The starting design is a nanobody set against a DUF4325 domain-containing protein from Spiribacter, whose sequence here may cover just one domain.

Target sequence: MTSAIKPEGSDLASRATGAALRESIEQSARDDGLATVDLSGVQTLAESFADEAFGVLALRHGVDWVVEHVEFHGASEAVLTTIARVIDRRYPVEVA

Starting nanobody: EVQLVESGGGLVQAGGSLRLSCVASGITISNRYLAWYRQPPGNERDWVATIMIRGALYADSVKGRFTVSRDNAKNTLYLQMNSLEPEDTATYYCWDAEEEIWGQGTLVTVSS

Backbone model:
């Protein structure tokens, strides 16, 4: 089992630290084929942080890639919902 | 009044399959974030899967074995569970993000 990536702090709000998490995820996926993100200590997850960490991943690699390569451990219901929302925003909407 | 009612749990042998249902009333499940959670005996409630509008997220322990889906016509969320293991034994709950409500749960027991 690969080592989990655990962001520092319980209140994750800045885009800079979100970008750092994204880079760690990309590195772990490149090295191990999977990135495990340990969110067990997180009480608040701002949508700006979540979008920078996970939404931009979906933009860069596609939502299917994020679903297959990123695991979320220990996250609360609210945190998981925020993550799902920012990823889902990056799904292309087909317009006829 | 919003309600979520799970069903489809039961006793199954390892390697078997079950499909759980979560019937919603008081809401329309389309375009909503819904999730399955499970609580193993004597343990905390664990995330299983979250259905998005156009896809789903899965916990590592169930990825490749479980599939979440929705049937808008029946207003029902499903969890298809394949290749069941004794470690999957738990009470399974559905959860709605918008109302922040839980169903009553359905027990799944996987025997070896």
């Amino acid at each position: 089992m690969t080592s989990a990536i655990k962001p520092e702090g319980s209140d994750l709000a800045s885009r800079a630290t979100g970008a750092a998490l994204r880079e760690s995820i990309e590195q772990s996926a490149r090295d191990d084929g999977l990135a495990t993100v340990d969110l067990s200590g997180v009480q608040t997850l701002a949508e700006s942080f979540a979008d920078e960490a996970f939404g931009v991943l979906a933009l860069r690699h596609g939502v299917d890639w994020v679903v297959e390569h990123v695991e979320f451990h220990g996250a609360s219901e609210a945190v998981l919902t925020t993550i799902a929302r920012v990823i889902d925003r990056r799904y292309p909407v087909e317009v006829a | 009044e919003v309600q979520l009612v799970e069903s489809g749990g039961g006793l199954v042998q390892a390697g078997g399959s079950l499909r759980l249902s979560c019937v919603a009333s008081g809401i329309t499940i389309s375009n909503r974030y819904l999730a399955w959670y499970r609580q193993p005996p004597g343990n905390e409630r664990d995330w299983v899967a979250t259905i998005m509008i156009r896809g789903a997220l899965y916990a590592d322990s169930v990825k490749g074995r479980f599939t979440v889906s929705r049937d808008n016509a029946k207003n029902t969320l499903y969890l298809q569970m394949n290749s069941l293991e004794p470690e999957d034994t738990a009470t399974y709950y559905c959860w709605d993000a918008e109302e922040e409500i839980w169903g009553q749960g359905t027990l799944v027991t996987v025997s070896s």

All structures and outcomes here are computed predictions, and none is measured. Residues are numbered sequentially along each chain, without an antibody numbering scheme, and every mutation is in the nanobody.

The nanobody lies along the target's helical stretch from E77 to D88. In CDR1, Y33 rests on target A84 and R85 and hydrogen-bonds to target D88. In CDR2, M52, I53, R54 and L57 cover target V67, F72, A84, I87, D88 and Y91. The nanobody's Y37, W95 and W102 surround target E77, its W47 meets target F72 and L80, and its A97 touches target T81. Framework residues D60 and K63 sit by target E71, the former with like charge and the latter in a salt bridge.

In the computational model, does S30→E/I53→L tighten or loosen the starting complex? It tightens the complex. Position 30 has no lasting target contact before or after. L53 lies against target D88 as I53 did, but adds a backbone hydrogen bond to it. R54 gains one too, and Y33 reaches target T81. Leucine, which branches farther from the backbone, may let the loop settle around the aspartate, though neither mutation is tested alone. This variant becomes the running best.

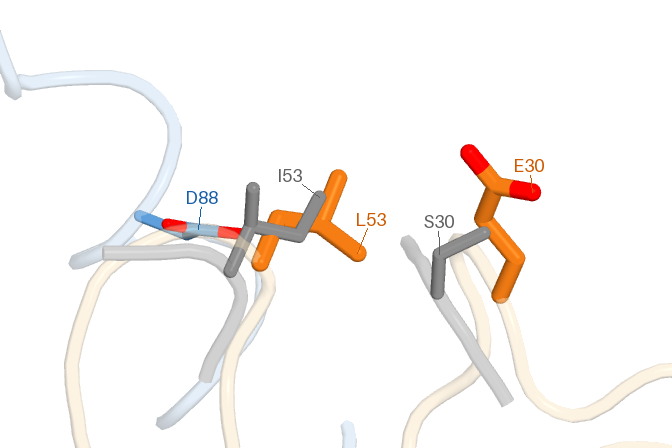
I53→L and S30→E with target D88; close-ups show old side chains in gray, new ones in orange and target residues in blue. The close-ups each come from a single predicted structure, whose polar contacts are dashed; the text goes by what most predictions agree on, which may be fewer bonds.

Tighter or looser predicted binding after R54→T/E100→R? Much looser. R54 touches target Y91 and V93 and hydrogen-bonds to target D88, Y91 and P92. T54 keeps only the Y91 packing and the bonding to D88, now with its side chain as well. Position 100 reverses charge but has no steady contact either way. The shorter reach at 54 need not be the cause, since the mutations arrive together.

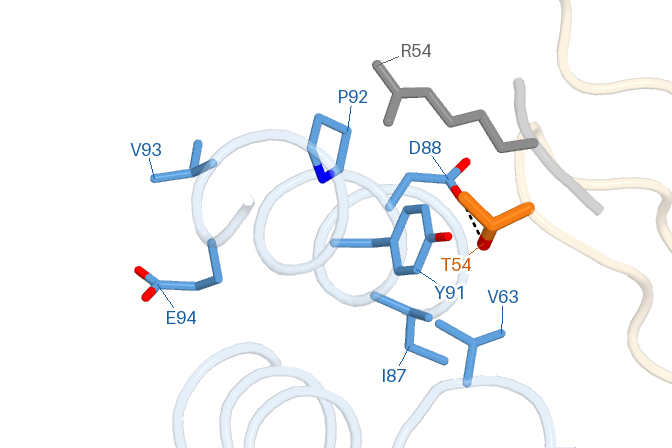
R54→T near target D88, Y91, P92 and V93.

Is M52→V/L53→M predicted to be affinity-enhancing, affinity-reducing or affinity-neutral? Strongly affinity-reducing. M52 spans target A84, I87 and D88, and L53 adjoins D88. The variant cannot be placed reliably, so its new contacts are unknown. Valine may be too short to cover methionine's largely nonpolar patch.

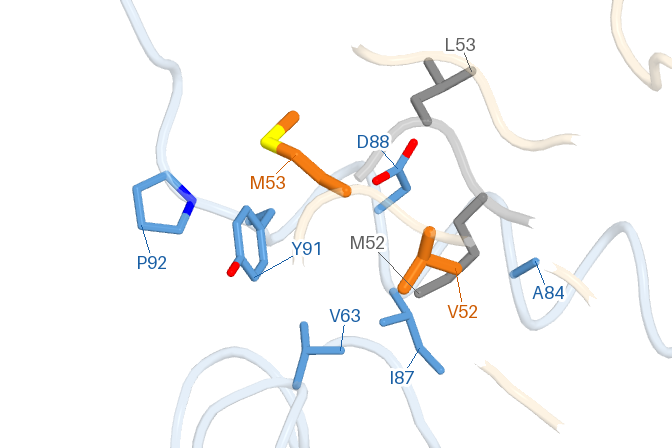
M52→V and L53→M near target A84, I87 and D88.

Is R54→V/A56→M expected to strengthen or weaken the complex? To weaken it greatly, leaving no dependable binding arrangement. Valine offers no polar side chain beside target D88 and Y91, while methionine adds bulk where A56 only grazes target V67. Either could contribute.

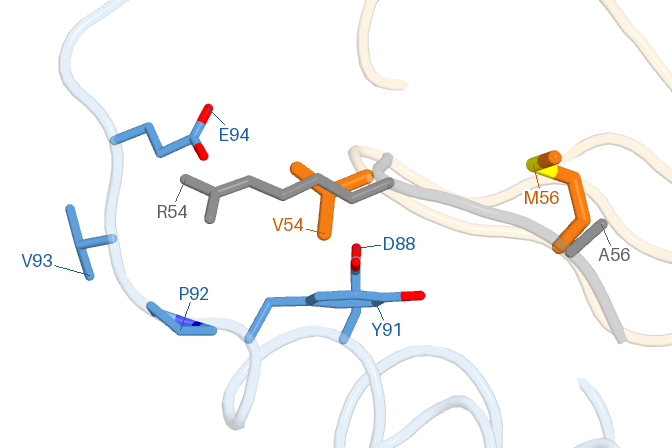
R54→V and A56→M laid onto the earlier design's pose, with target D88, Y91 and V93.

Is E30→D/A97→F deleterious to predicted binding? Yes, severely, and the model finds no convincing fit. E30 has no regular target partner, whereas A97 sits directly against target T81. A phenyl ring crowding the helix is the likelier explanation.

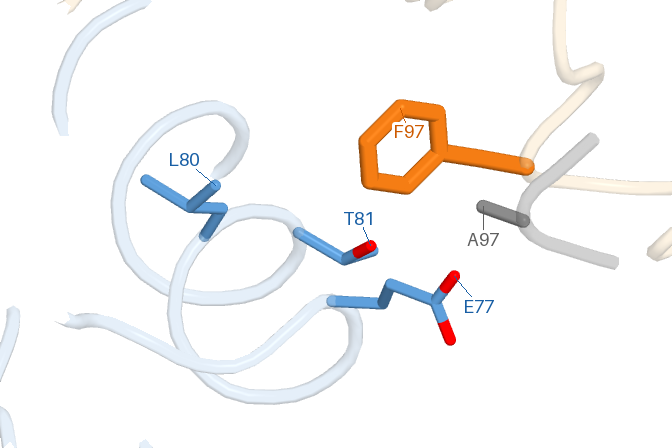
A97→F near target E77, L80 and T81.

Does the Y33→N/R54→Y variant lose predicted affinity? Yes, a great deal, and its position on the target becomes uncertain. Y33 lies across target T81, A84, R85 and D88, a stretch that asparagine is probably too small to cover. Tyrosine at 54 also puts a rigid ring where flexible arginine runs past target Y91.

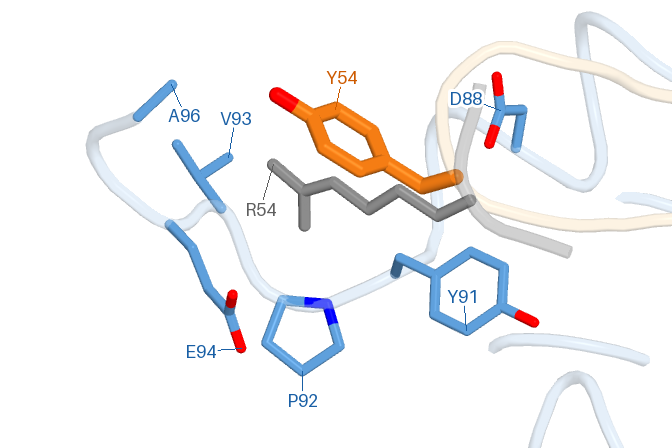
R54→Y laid onto the earlier design's pose, with target D88, Y91 and V93.

In the model, does Y33→G/L53→F tighten or loosen the complex? It loosens it sharply, and no trustworthy structure emerges. Glycine removes both the ring that covers the target helix and the hydroxyl suited to bonding with target D88. Phenylalanine adds bulk beside that same aspartate, so both mutations may disturb one site.

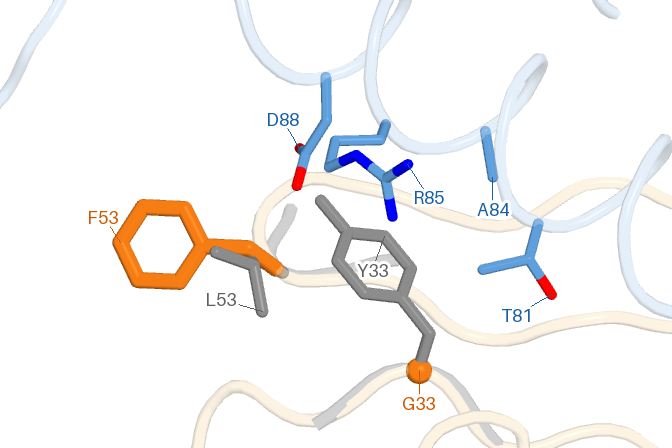
Y33→G and L53→F laid onto the earlier design's pose, with target T81, A84, R85 and D88.

Tighter or looser modelled binding after L53→H/L57→Y? Far looser, with the docking unresolved. L53 lies against target D88 and L57 against target A84. Both leucines become polar rings, and tyrosine may be hard to accommodate against the small, nonpolar alanine.

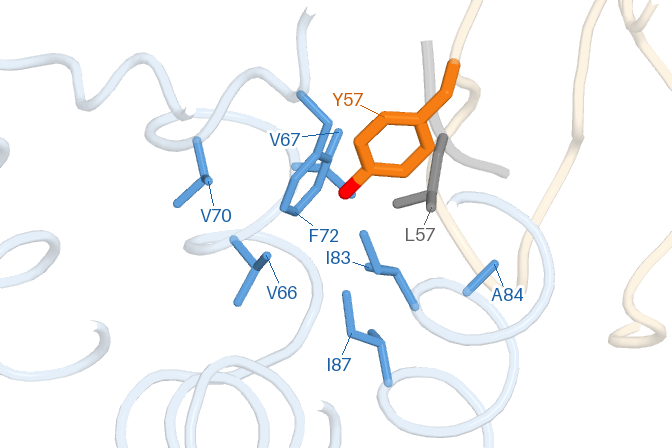
L57→Y near target V67, F72, A84 and I87.

Which category fits the predicted effect of Y33→S/T50→V on affinity: enhancing, reducing or neutral? Strongly reducing, and the model cannot seat the variant. Serine keeps a hydroxyl but probably lacks tyrosine's reach to target D88. T50 only brushes target A84, and valine is similar in size, so suspicion falls mainly on the lost ring.

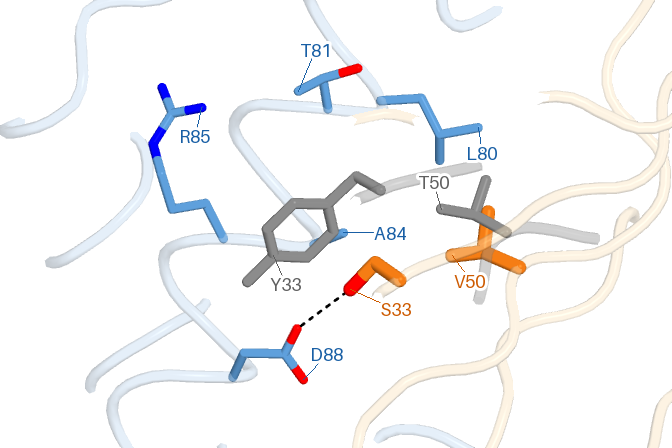
Y33→S and T50→V near target T81, A84 and D88.

Does L53→P/R54→Y strengthen or weaken the computed complex? It weakens it drastically, with no clear placement. The backbone at both positions hydrogen-bonds to target D88 in the running best. Proline has no amide hydrogen to donate and restricts the loop's shape, which could undo that arrangement whatever the tyrosine does.

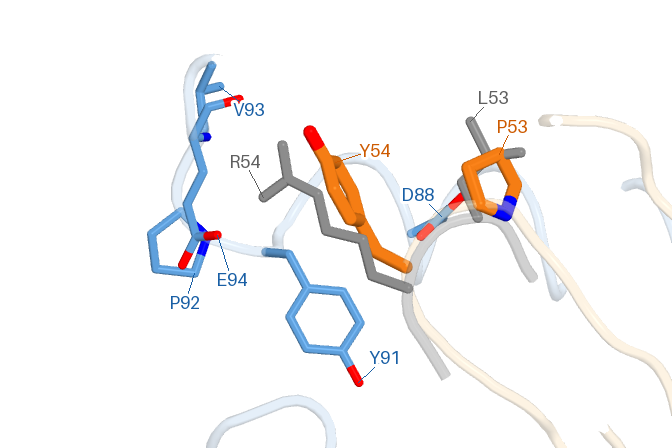
L53→P and R54→Y laid onto the earlier design's pose, with target D88, Y91 and P92.

Is L53→R/L57→M predicted to be deleterious to binding? Yes, highly, and the variant has no reliable docking. Arginine seems a reasonable neighbour for target D88, and methionine keeps a nonpolar side chain for target A84. The old contacts do not explain so large a loss.

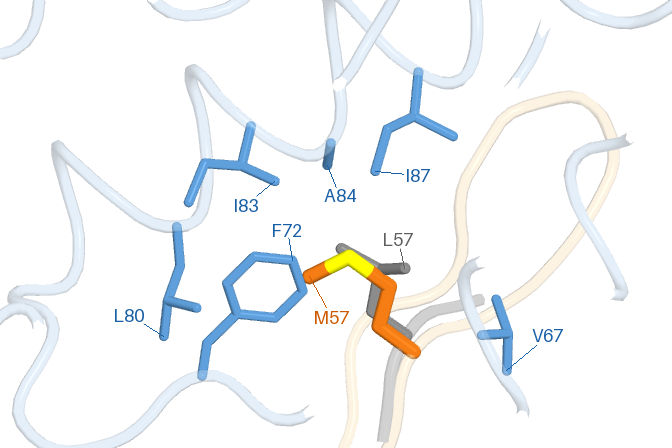
L57→M near target F72, L80 and A84.

Does the Y33→N/L57→Y variant lose affinity in the model? Yes, heavily, and its orientation is in doubt. Y33 and L57 both touch target A84. Shrinking one while enlarging the other evidently does not recreate their fit around the helix.

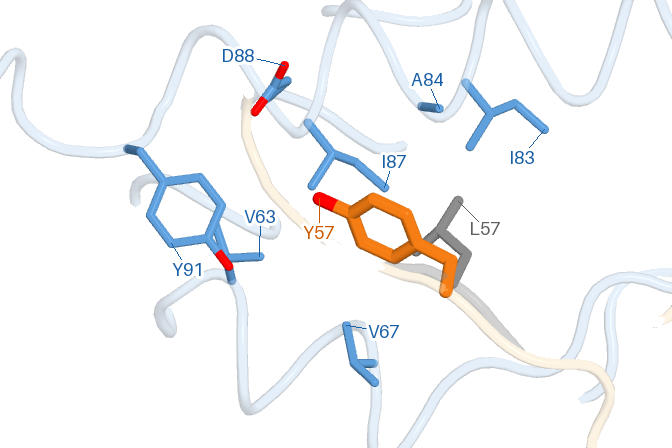
L57→Y laid onto the earlier design's pose, with target V67, A84 and I87.

In the prediction, does Y33→Q/L57→V tighten or loosen the complex? It loosens it greatly, leaving no credible arrangement. Glutamine can hydrogen-bond but has no broad aromatic face for the target helix, and valine may fall short of target A84, which leucine reaches.

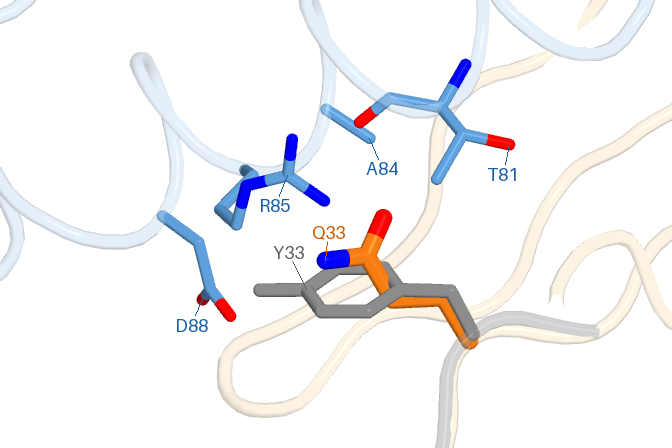
Y33→Q laid onto the earlier design's pose, with target T81, A84, R85 and D88.

Tighter or looser computed binding after Y33→D/A97→G? Much looser, without a well-defined complex. Aspartate replaces a hydrogen-bond donor with a negative charge that could repel target D88. Glycine also removes the methyl group resting on target T81.

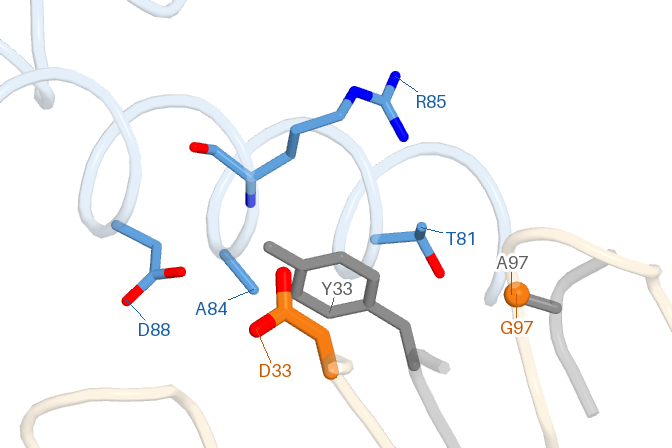
Y33→D and A97→G near target T81, R85 and D88.

Is G55→I/L57→F expected to enhance affinity, reduce it or leave it alone? To reduce it sharply, with no secure placement. G55 only skims target Y91, but glycine can adopt turn shapes that isoleucine resists. Phenylalanine may also fit poorly against target A84, where L57 sits.

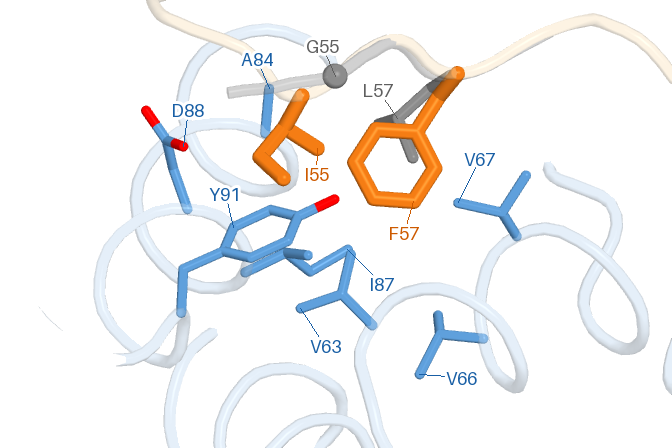
G55→I and L57→F laid onto the earlier design's pose, with target V67, A84 and Y91.

Does N31→G/R54→S strengthen or weaken the predicted complex? It strengthens it. Position 31 makes no steady contact in either form. S54 gives up arginine's links to target P92 and V93 and its backbone bond to target Y91. It still lies against Y91, now meets target V63, and bonds to target D88 through both backbone and side chain.

A small hydroxyl group seems to suit this spot, and arginine's reach is evidently dispensable. Threonine makes similar bonds to D88 in a variant predicted to be far worse, so its extra methyl or the accompanying E100→R may matter there. G31 could also help here by reshaping CDR1. Both mutations join the running best.

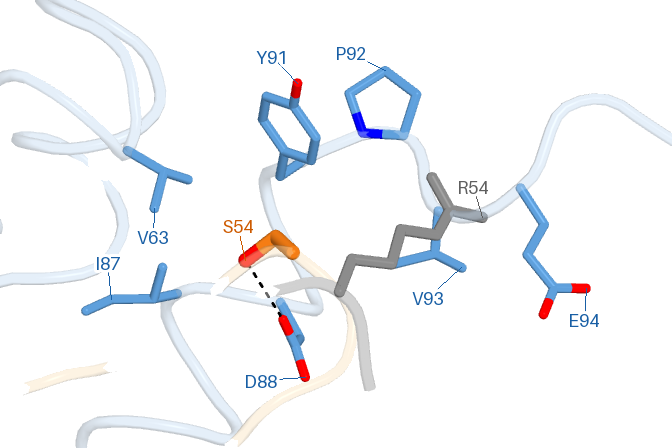
R54→S near target V63, D88 and Y91.

Is L53→R/W95→L deleterious to modelled binding? No, it is about neutral. R53 keeps leucine's contacts with target D88 and adds a salt bridge, while L95 touches target E77 as tryptophan did. Nanobody K63 gains a salt bridge to target E71, but W102 leaves target E77 and nanobody E100 comes near that like charge. Gains and losses may cancel, and the running best is unchanged. Arginine's tolerance here hints that L57→M drove the earlier loss, although the backgrounds differ.

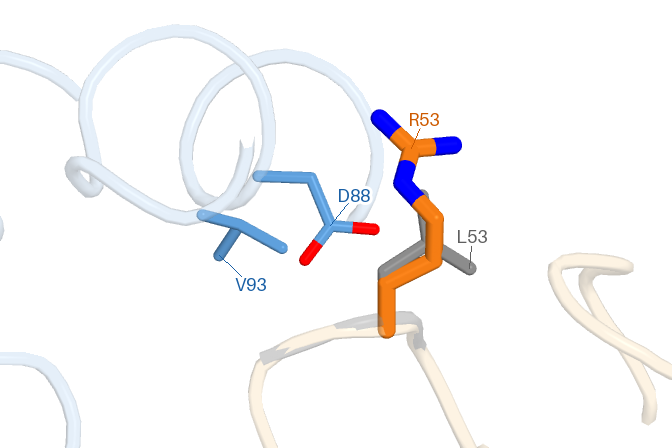
L53→R with target D88 and V93.

Does the L53→P/S54→Y variant lose predicted affinity? Yes, a large amount, and the model again cannot place this pairing. Proline probably disrupts the backbone bonding to target D88, and tyrosine replaces serine's short hydroxyl with a ring that may crowd target V63 and Y91.

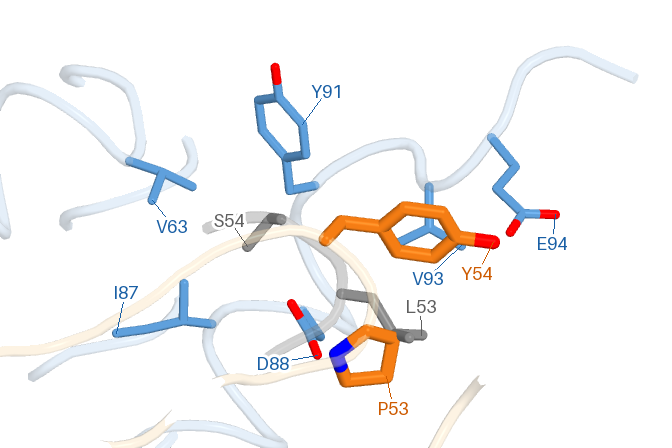
L53→P and S54→Y laid onto the earlier design's pose, with target V63, D88 and Y91.

In the computational model, does A56→I/W95→H tighten or loosen the complex? It loosens the complex. I56 only grazes target V67, as alanine did, and H95 still touches target E77, but nanobody M52 loses its contact with target D88. The extra bulk at 56 may nudge CDR2, or the smaller ring at 95 may give less support. The running best is kept.

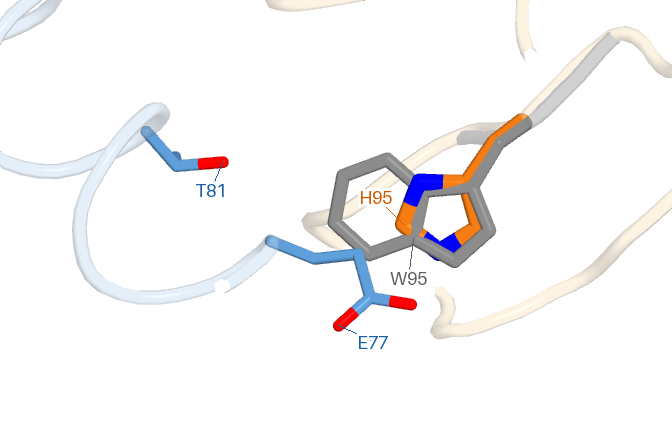
W95→H near target E77 and T81.

The overall best design carries S30→E/N31→G/I53→L/R54→S. It is predicted to bind far better than the start, with moderate confidence in the modelled interface.

Final nanobody: EVQLVESGGGLVQAGGSLRLSCVASGITIEGRYLAWYRQPPGNERDWVATIMLSGALYADSVKGRFTVSRDNAKNTLYLQMNSLEPEDTATYYCWDAEEEIWGQGTLVTVSS

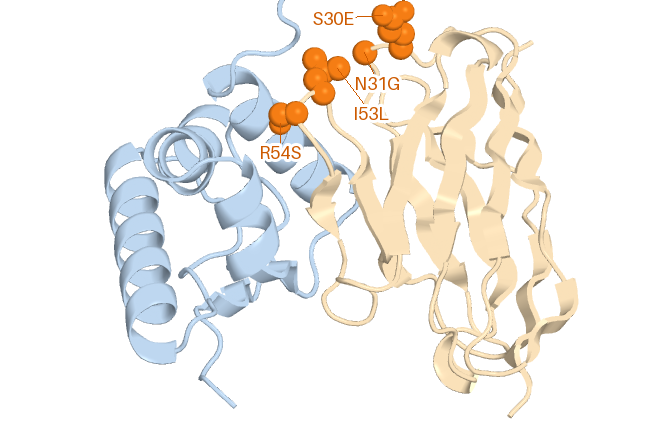
The final complex, with the target pale blue, the nanobody pale orange and the side chains that differ from the start as orange spheres.

The predictions favor a binder that covers the target helix from E77 to D88 and surrounds D88 with hydrogen bonds. In this nanobody, that means tyrosine at 33 for its ring and hydroxyl, leucine or possibly arginine at 53 with its backbone free to bond, and a small serine at 54. Nonpolar M52 and L57 cover target A84, with I87 and F72 alongside, and small A97 fits against target T81. Y37, W95 and W102 enclose target E77, with leucine tolerated at 95 in one pairing, while W47 meets target L80 and D60 and K63 bond to the target's edge around V70 to H73.

The predictions argue against shrinking Y33 or M52, replacing L57, putting proline at 53, or adding bulk at 54, 55, 56 or 97. Because every variant pairs two mutations, these preferences are inferences, best supported at 33 and 57, where varied replacements all accompany large predicted losses.